The target was a SWIM zinc finger protein from Desulfallas thermosapovorans, possibly a single domain of it. Its site comprised a helical surface near the N-terminus and a stretch rich in leucine and alanine toward the C-terminus. The binder was a nanobody, numbered sequentially rather than by an antibody scheme. All structures and effects on binding were computed, so they are plausible estimates and not measurements.

Target sequence: MLRRLLGKVDDGRFGRALAGMQAGWQWECKERKAGYVEGYVKHGSKQYMVVIERRGRGGTARCSCEDAVKRGVLCKHIAFAAMSELGLAAAARSAHRQLQVLGR

Starting nanobody: QVQLQESGGGLVQAGGSLRLSCAASGSLDDFDLLGWYRQAPGKEREQVAGIFFNGYTIYADSVKGRFTISRDNDTVYLQMNSLKPEDTAVYYCAAIRYMPGGSGGSIEYWGQGTQVTVSS

Predicted complex (target, then binder):
Amino acid sequence: MLRRLLGKVDDGRFGRALAGMQAGWQWECKERKAGYVEGYVKHGSKQYMVVIERRGRGGTARCSCEDAVKRGVLCKHIAFAAMSELGLAAAARSAHRQLQVLGR
Amino acid sequence: QVQLQESGGGLVQAGGSLRLSCAASGSLDDFDLLGWYRQAPGKEREQVAGIFFNGYTIYADSVKGRFTISRDNDTVYLQMNSLKPEDTAVYYCAAIRYMPGGSGGSIEYWGQGTQVTVSS
């Protein structure tokens, strides 16, 4: 479900979600069960509801952000939530350390 | 489980090019991140480039525009152009799967490394 969903996210939104992990965005999961994840993506005073639900072998997702509501796309917040559920925060932290050390 | 074997290292003059290959003994499809890392004598190992399961690539700032990571099935490549003496290191291939739920744990498989030496 989550990997297939991330596979449909465009590179720009995938990259912005990775940047969000480095910038201290938080994923607060409210409900997790087979084929269903619901929670909030938080940054500063902003928060966005994300729901990811299994449909067949893939999934559908929605977000309360303007990008998702108006365009019906897999936004950076949906990508961030899916990455967080998959445990990819460690990959983002590793990349951040490398870039800070090398890119001073 | 998978075994990784690097090849393509060697001695090259500054400004030259090398292409590293990493052959896997099995499928790489279950990994989240495939990557090239390097370690110079007396230094910590550092990430050079990575490719996620969806094809998204990341690079260290020091190699952007010079190095390109790619994947073809169960082989991972690193094309290294415009090499500098500072690129001298042992280069390692890695395949990494992260543990769900944000625990920070991972399962990592590493190759034995291949030496790259860039002479001035």
């Amino acid at each position: 479900m989550l990997r297939r969903l991330l596979g449909k996210v465009d590179d720009g939104r995938f990259g912005r979600a990775l940047a969000g992990m480095q910038a201290g965005w938080q994923w607060e999961c409210k409900e997790r069960k087979a084929g269903y994840v619901e929670g909030y993506v938080k940054h500063g005073s902003k928060q966005y509801m994300v729901v990811i639900e299994r449909r067949g072998r893939g999934g559908t997702a929605r977000c309360s952000c303007e990008d998702a509501v108006k365009r019906g796309v897999l936004c950076k917040h949906i990508a961030f939530a899916a990455m967080s559920e998959l445990g990819l925060a460690a990959a983002a932290r590793s990349a951040h350390r490398q870039l800070q050390v090398l890119g001073r | 489980q998978v075994q990784l074997q690097e090849s393509g290292g060697g001695l090259v003059q500054a400004g030259g090019s090398l292409r590293l290959s990493c052959a896997a003994s099995g499928s790489l499809d279950d990994f989240d991140l495939l990557g090239w890392y390097r370690q110079a004598p007396g230094k910590e190992r550092e990430q050079v480039a990575g490719i996620f399961f969806n094809g998204y690539t990341i690079y260290a700032d020091s190699v952007k525009g010079r190095f390109t990571i790619s994947r073809d099935n169960d082989t991972v490549y690193l094309q290294m152009n415009s090499l500098k003496p500072e690129d001298t290191a042992v280069y390692y291939c890695a395949a990494i799967r992260y543990m769900p739920g944000g625990s920070g744990g991972s399962i990592e498989y590493w190759g034995q490394g291949t030496q790259v030496t860039v002479s001035s």

Each mutant was made from the working design, the best obtained up to that point, and compared with it.

The first mutant had glutamate in place of Asp32 (CDR1) and aspartate in place of Pro100 (CDR3). Asp32 had formed a salt bridge with target Arg3 and touched Leu88, while Pro100 had rested against target Leu86. The pair was predicted to make the interaction much weaker. No reliable binding mode emerged. A charge beside Leu86 may have been costly, but the two effects could not be separated.

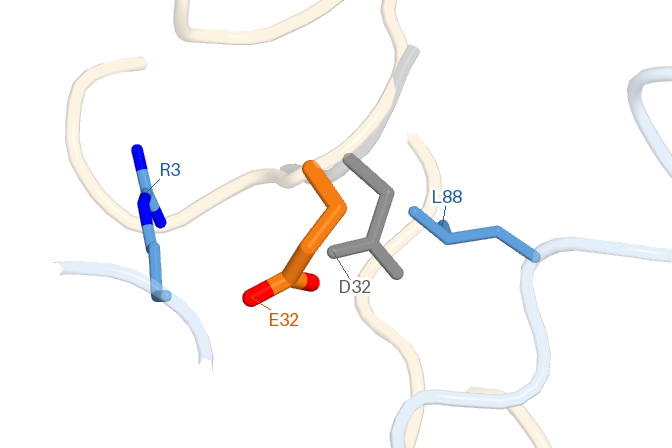
Glutamate in place of Asp32 near target Arg3 and Leu88, with the old side chain gray, the new one orange and target residues blue. Throughout, dashed lines are the polar contacts of just the one model drawn; the discussion ignores those that don't recur across predictions.

The next mutant had tryptophan in place of Phe52 (CDR2), whose ring had lain against target Phe14, Leu18 and Ala91. Its predicted engagement with the target faded sharply. The complex could not be modelled with confidence, possibly because the indole was too bulky for this hydrophobic patch.

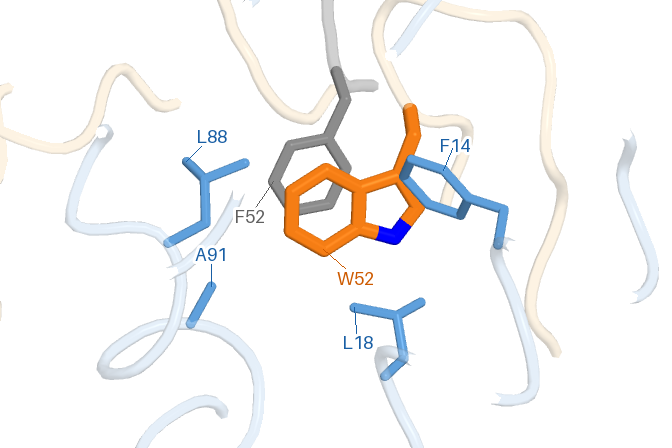
Tryptophan in place of Phe52, with target Phe14, Leu18, Leu88 and Ala91.

Arginine in place of Thr57 (CDR2) was combined with histidine in place of Gly101 (CDR3). Thr57 had made no consistent contact, and Gly101 had shared a backbone hydrogen bond with target Glu85. With both introduced, the nanobody became a tighter binder in the prediction. His101 kept that bond and reached target Arg32, while Arg57 grazed target Leu102. The added surface may have helped, though neither mutation could be credited alone. Both entered the working design.

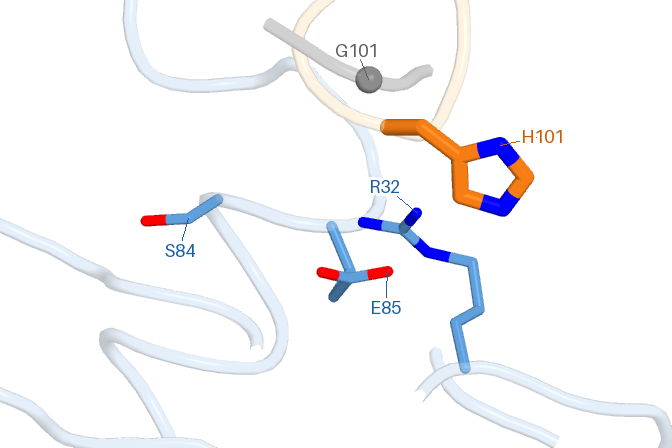
Histidine in place of Gly101, with target Arg32, Ser84 and Glu85.

Another mutant had phenylalanine in place of Tyr56 (CDR2). The tyrosine had touched target Asp11, Phe14, Gly15, Leu18, Leu102 and Gly103, and had hydrogen-bonded to the Leu102 backbone. The result was a predicted gain in affinity. Phe56 lost that bond and the Gly103 contact but kept the rest, suggesting that the ring mattered more than the hydroxyl on this largely nonpolar surface. The mutation was carried forward.

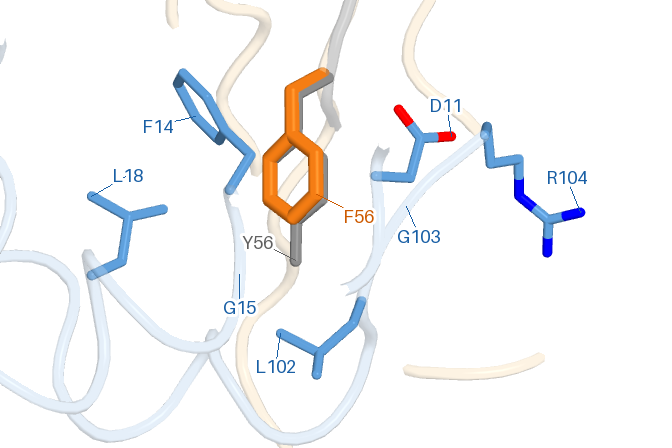
Phenylalanine in place of Tyr56, with target Asp11, Phe14, Gly15, Leu18 and Leu102 to Arg104.

Threonine was tested in place of Met99 (CDR3), which had only brushed target Leu86 and Gly87. This mutant was predicted to bind about as strongly as the working design. Threonine made the same marginal contacts, so the side chain probably contributed little. Met99 was retained.

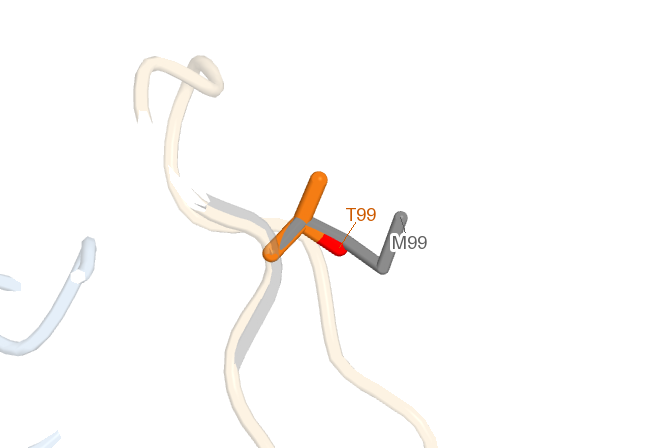
Threonine in place of Met99, with no target residue close enough to be drawn.

Glutamate in place of Asp32 was then examined alone, again replacing the partner of target Arg3 and Leu88. The modelled complex held together less tightly. The salt bridge and Leu88 contact survived, and binder Asp30 gained a backbone hydrogen bond to Arg3, so the contacts did not explain the loss. Aspartate was kept.

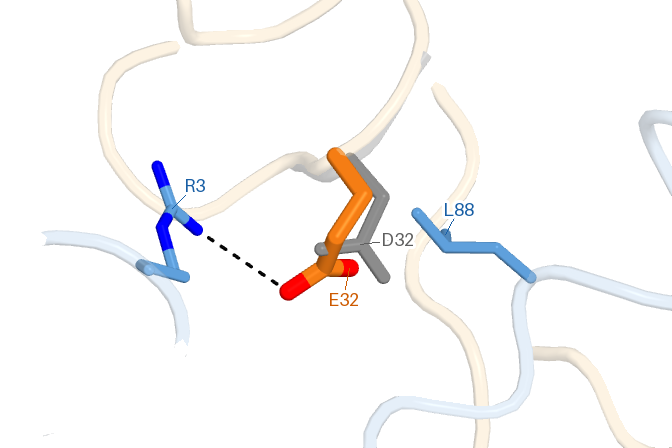
Glutamate in place of Asp32, with target Arg3 and Leu88.

One mutant carried histidine in place of Tyr98 (CDR3), which had lain along target Gly87, Leu88, Ala90 and Ala91. Relative to the working design, this weakened the predicted interaction. His98 no longer reached Ala90, and binder Phe52 lost contact with Ala91. The smaller, more polar ring probably covered this nonpolar stretch less well, and Tyr98 stayed.

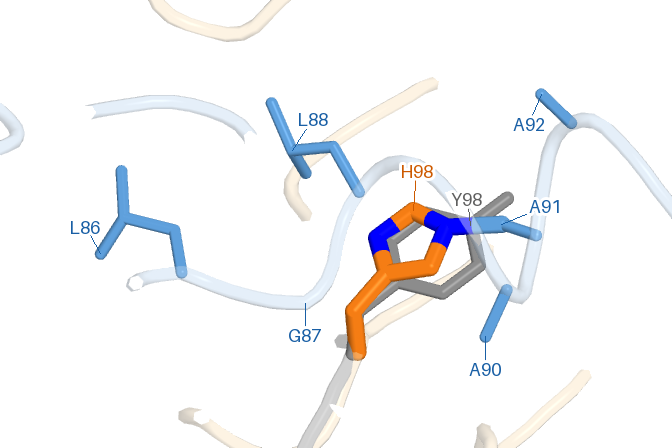
Histidine in place of Tyr98, with target Leu86 to Leu88 and Ala90 to Ala92.

Proline in place of Asp30 (CDR1) was paired with isoleucine in place of Arg57. Asp30 had lightly touched target Arg3, and Arg57 had skimmed target Leu102, Gly103 and Arg104. Predicted engagement declined. Pro30 still grazed Arg3, whereas Ile57 made no lasting contact. Either lost charge or a stiffer CDR1 could have been responsible, and neither mutation was kept.

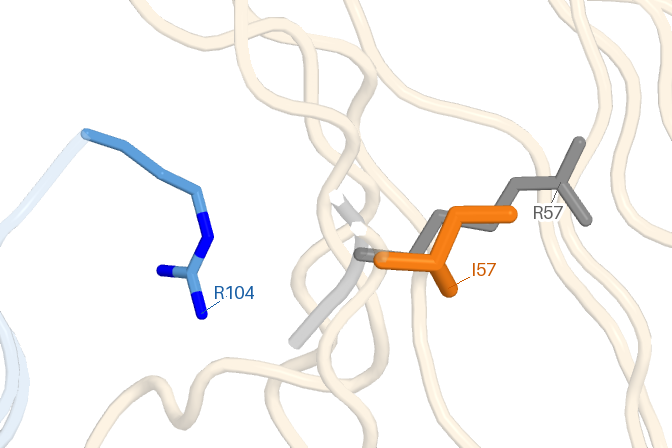
Isoleucine in place of Arg57, with target Arg104.

Asparagine was introduced in place of Asp29 (CDR1), which had made a backbone hydrogen bond to target Arg3. The nanobody was predicted to become neither a tighter nor a weaker binder. Asn29 made the same bond, which presumably needed no side-chain charge. The working design was unchanged.

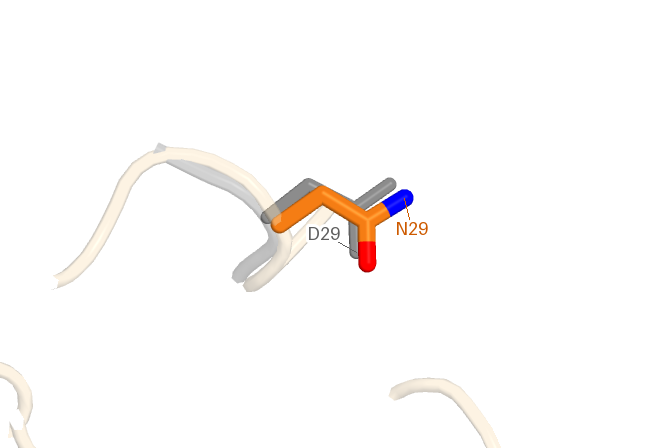
Asparagine in place of Asp29, with no target residue near enough to be shown.

A further mutant had tyrosine in place of Phe52, the ring against target Phe14, Leu18 and Ala91. Predicted affinity rose. Tyr52 kept Phe14 and Leu18 and hydrogen-bonded to the backbone of target Ala89. The nanobody also settled differently: its Tyr52 and Tyr98 no longer leaned on Ala91, its Leu33 took up that contact, and framework Tyr37 met target Ala92 through packing and a backbone hydrogen bond. The added hydroxyl probably anchored this arrangement, which became the working design.

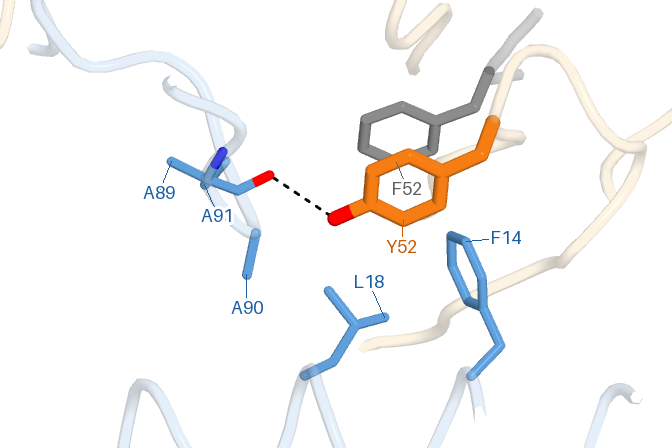
Tyrosine in place of Phe52, with target Phe14, Leu18 and Ala89 to Ala91.

Valine in place of Tyr52 altered the residue that now bridged target Phe14, Leu18 and the Ala89 backbone. The mutant was predicted to bind far less strongly. It had no dependable placement on the target, probably because valine could neither span the patch nor supply the hydrogen bond. Tyr52 remained.

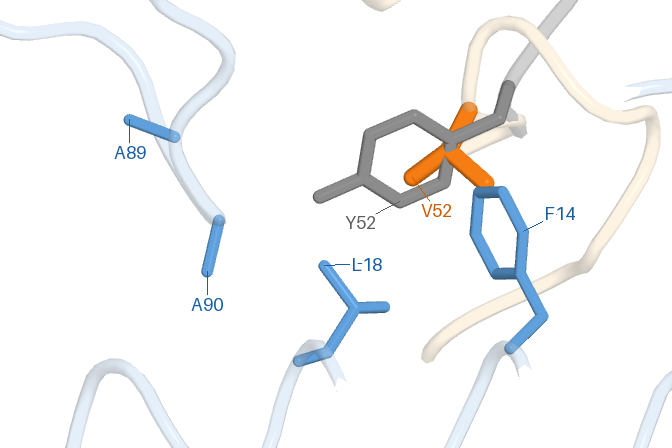
Valine in place of Tyr52, laid onto the earlier design's pose, with target Phe14, Leu18, Ala89 and Ala90.

Tyrosine was tried in place of Leu33 (CDR1), which had sat against target Ala91. The computed complex was much less tight. Tyr33 found no stable contact, binder Tyr98 lost its hydrogen bond to the Ala91 backbone, and binder Glu108 lost its hold on target Ala92 and Arg93. The larger ring may have displaced this segment, and leucine was retained.

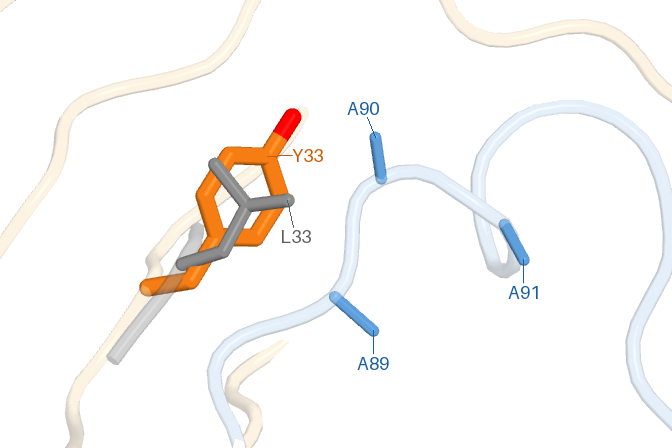
Tyrosine in place of Leu33, with target Ala89, Ala90 and Ala91.

The next mutation was leucine in place of Phe56, which had covered target Asp11, Phe14, Gly15 and Leu18. It made the predicted interaction far weaker. No convincing complex was obtained, and Phe56 stayed. Hydrophobicity alone was apparently insufficient: a flat ring can lie close to a helix where glycine leaves room, and branched leucine probably could not.

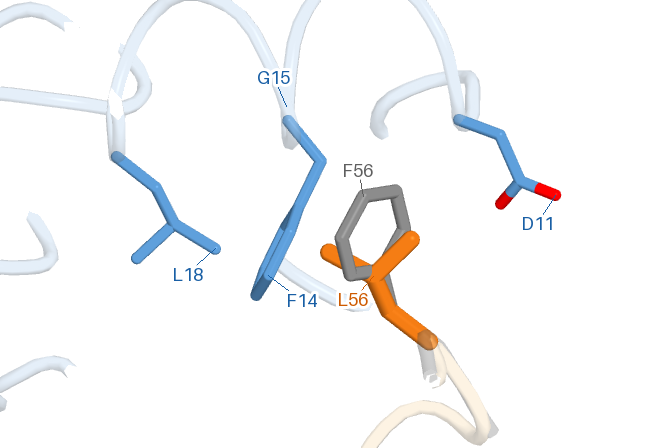
Leucine in place of Phe56, laid onto the earlier design's pose, with target Asp11, Phe14, Gly15 and Leu18.

Serine was tested in place of Gly102 (CDR3), whose backbone had hydrogen-bonded to that of target Ser84. Predicted engagement remained about steady. The bond disappeared, but binder His101 gained packing against target Glu85, perhaps in compensation. The mutation was not adopted.

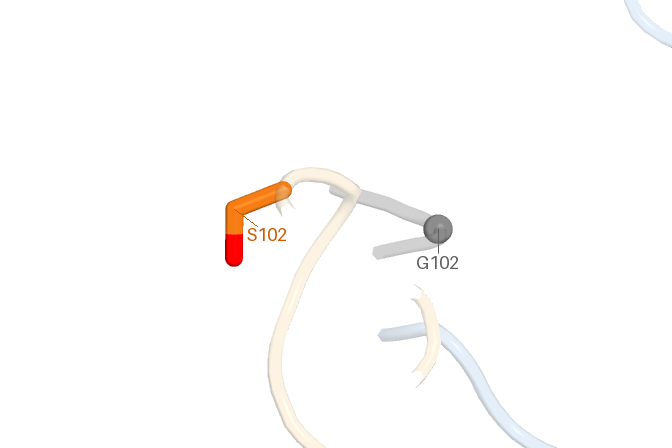
Serine in place of Gly102, with the old binder laid onto the new pose and no target residue within drawing range.

Another mutant had asparagine in place of Tyr98, which by then touched target Gly87, Leu88, Ala89 and Arg93 and hydrogen-bonded to the Ala91 backbone. The nanobody became a weaker binder in the model. Asn98 bonded to the backbones of Gly87 and Ala89 but lost Ala91 and Arg93. The nanobody moved, bringing its Glu44 and Arg45 to target His96 and its Ile58 to target Leu99. These contacts apparently did not make up for the large ring, so Tyr98 was kept.

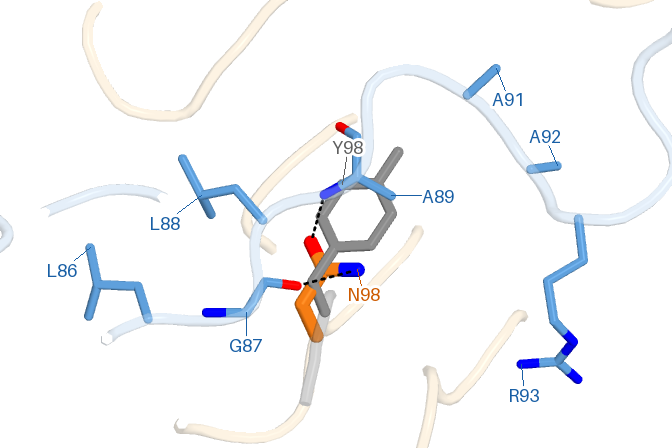
Asparagine in place of Tyr98, with target Leu86 to Ala89 and Ala91 to Arg93.

Leucine in place of Ile96 was combined with methionine in place of Pro100, both in CDR3. Ile96 had contacted target Ala92, and Pro100 had grazed target Glu85, Leu86 and Gly87. A large loss of affinity was predicted. Met100 lay against Leu86, but Leu96 had no regular partner, and the binder's Tyr98 and Glu108 lost contacts along target Ala91 to Arg93. Altered branching or a looser loop may have disturbed CDR3, and both mutations were discarded.

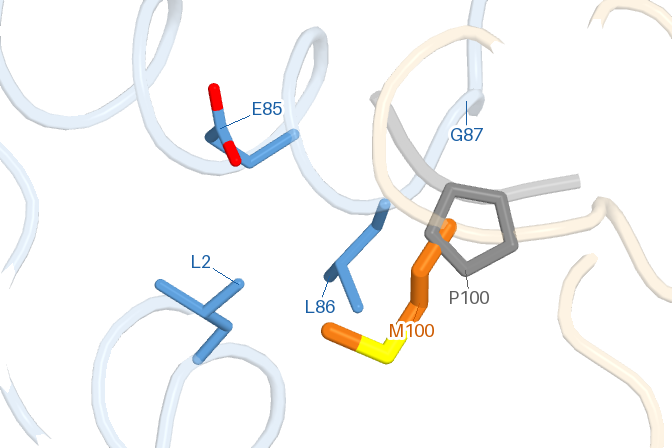
Methionine in place of Pro100, with target Leu2, Glu85, Leu86 and Gly87.

Glutamate in place of Tyr52 was paired with tryptophan in place of Phe56. Both original rings had touched target Phe14 and Leu18, with Tyr52 also bonding to Ala89 and Phe56 reaching Asp11 and Gly15. This mutant was expected to bind much less strongly than the working design. Its position on the target was unresolved. Burying a charge, crowding the helix, or both could account for this, and neither mutation was retained.

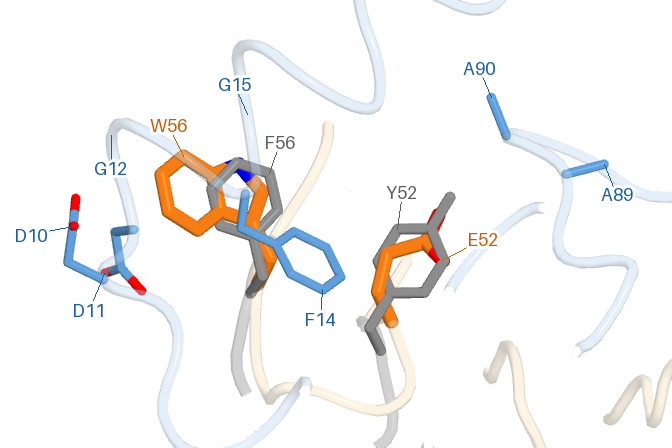
Glutamate in place of Tyr52 and tryptophan in place of Phe56, laid onto the earlier design's pose, with target residues including Asp11, Phe14, Gly15 and Ala89.

Serine in place of Ile96 changed the side chain adjoining target Ala92. The predicted complex was far less tight. No trustworthy binding mode was found, suggesting that a small polar residue could not provide the nonpolar support needed there. Ile96 stayed.

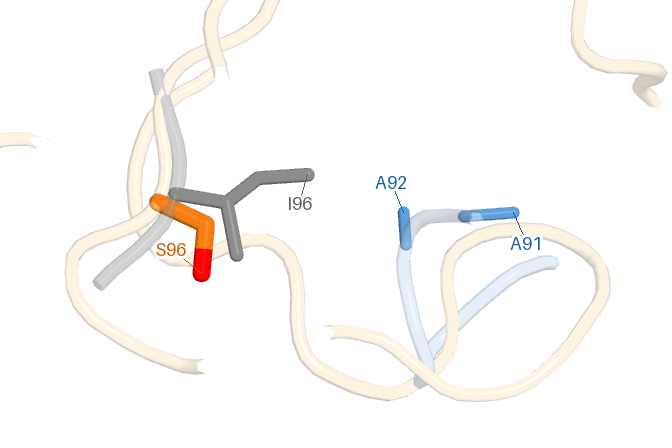
Serine in place of Ile96, laid onto the earlier design's pose, with target Ala91 and Ala92.

Leucine was introduced in place of His101, which had touched and hydrogen-bonded to target Arg32 and shared a backbone bond with Glu85. The predicted interaction weakened. Leu101 kept the backbone bond and rested against Glu85 but lost Arg32, probably because it offered no polar group to the arginine. Histidine was retained.

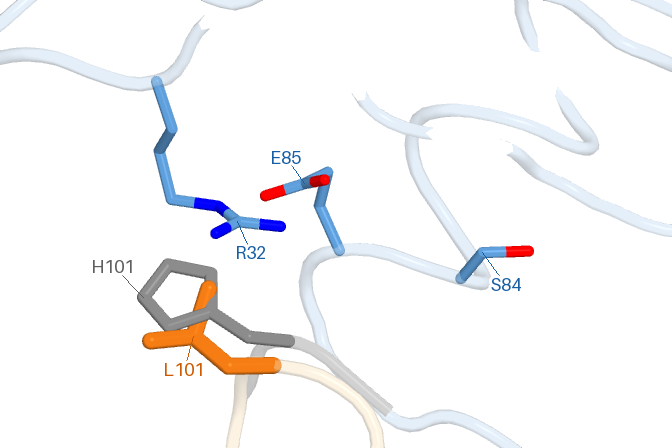
Leucine in place of His101, with target Arg32, Ser84 and Glu85.

The best design overall carried Tyr52, Phe56, Arg57 and His101. It was predicted to bind far better than the starting nanobody, with a confidently modelled interface.

Final nanobody: QVQLQESGGGLVQAGGSLRLSCAASGSLDDFDLLGWYRQAPGKEREQVAGIYFNGFRIYADSVKGRFTISRDNDTVYLQMNSLKPEDTAVYYCAAIRYMPHGSGGSIEYWGQGTQVTVSS

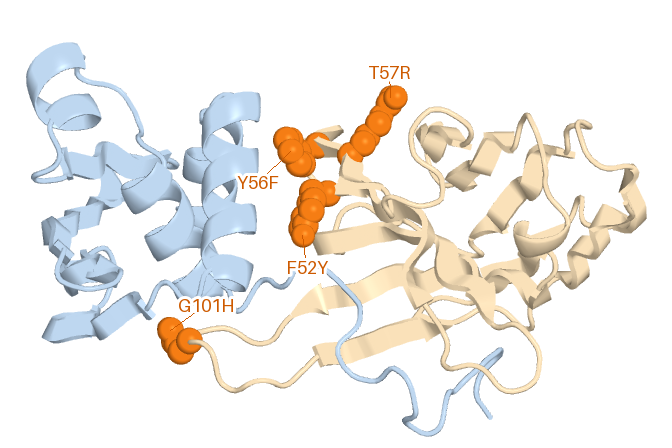
The final complex, with the target pale blue, the binder pale orange and side chains that differ from the start as orange spheres.

The predictions favored single aromatic rings against target Phe14 and Leu18: tyrosine at binder position 52, where it could also bond to the Ala89 backbone, and phenylalanine at 56, over Gly15. Along target Gly87 to Arg93, they favored tyrosine at binder position 98, leucine at 33 and isoleucine at 96, supported by Tyr37 and Glu108. At the charged edges, they preferred the binder's short Asp32 opposite target Arg3 and its His101 beside target Arg32. Binder positions 29, 99 and 102 tolerated the substitutions tried.

The changes to avoid, by these predictions, were aliphatic replacements for the rings at binder positions 52, 56 and 101, excess bulk at 33 or 52, smaller polar residues at 96 or 98, and a longer acid at 32. Added hydrogen bonds did not reliably help, and the one gain that came with a single added hydroxyl kept the ring against the hydrophobic patch.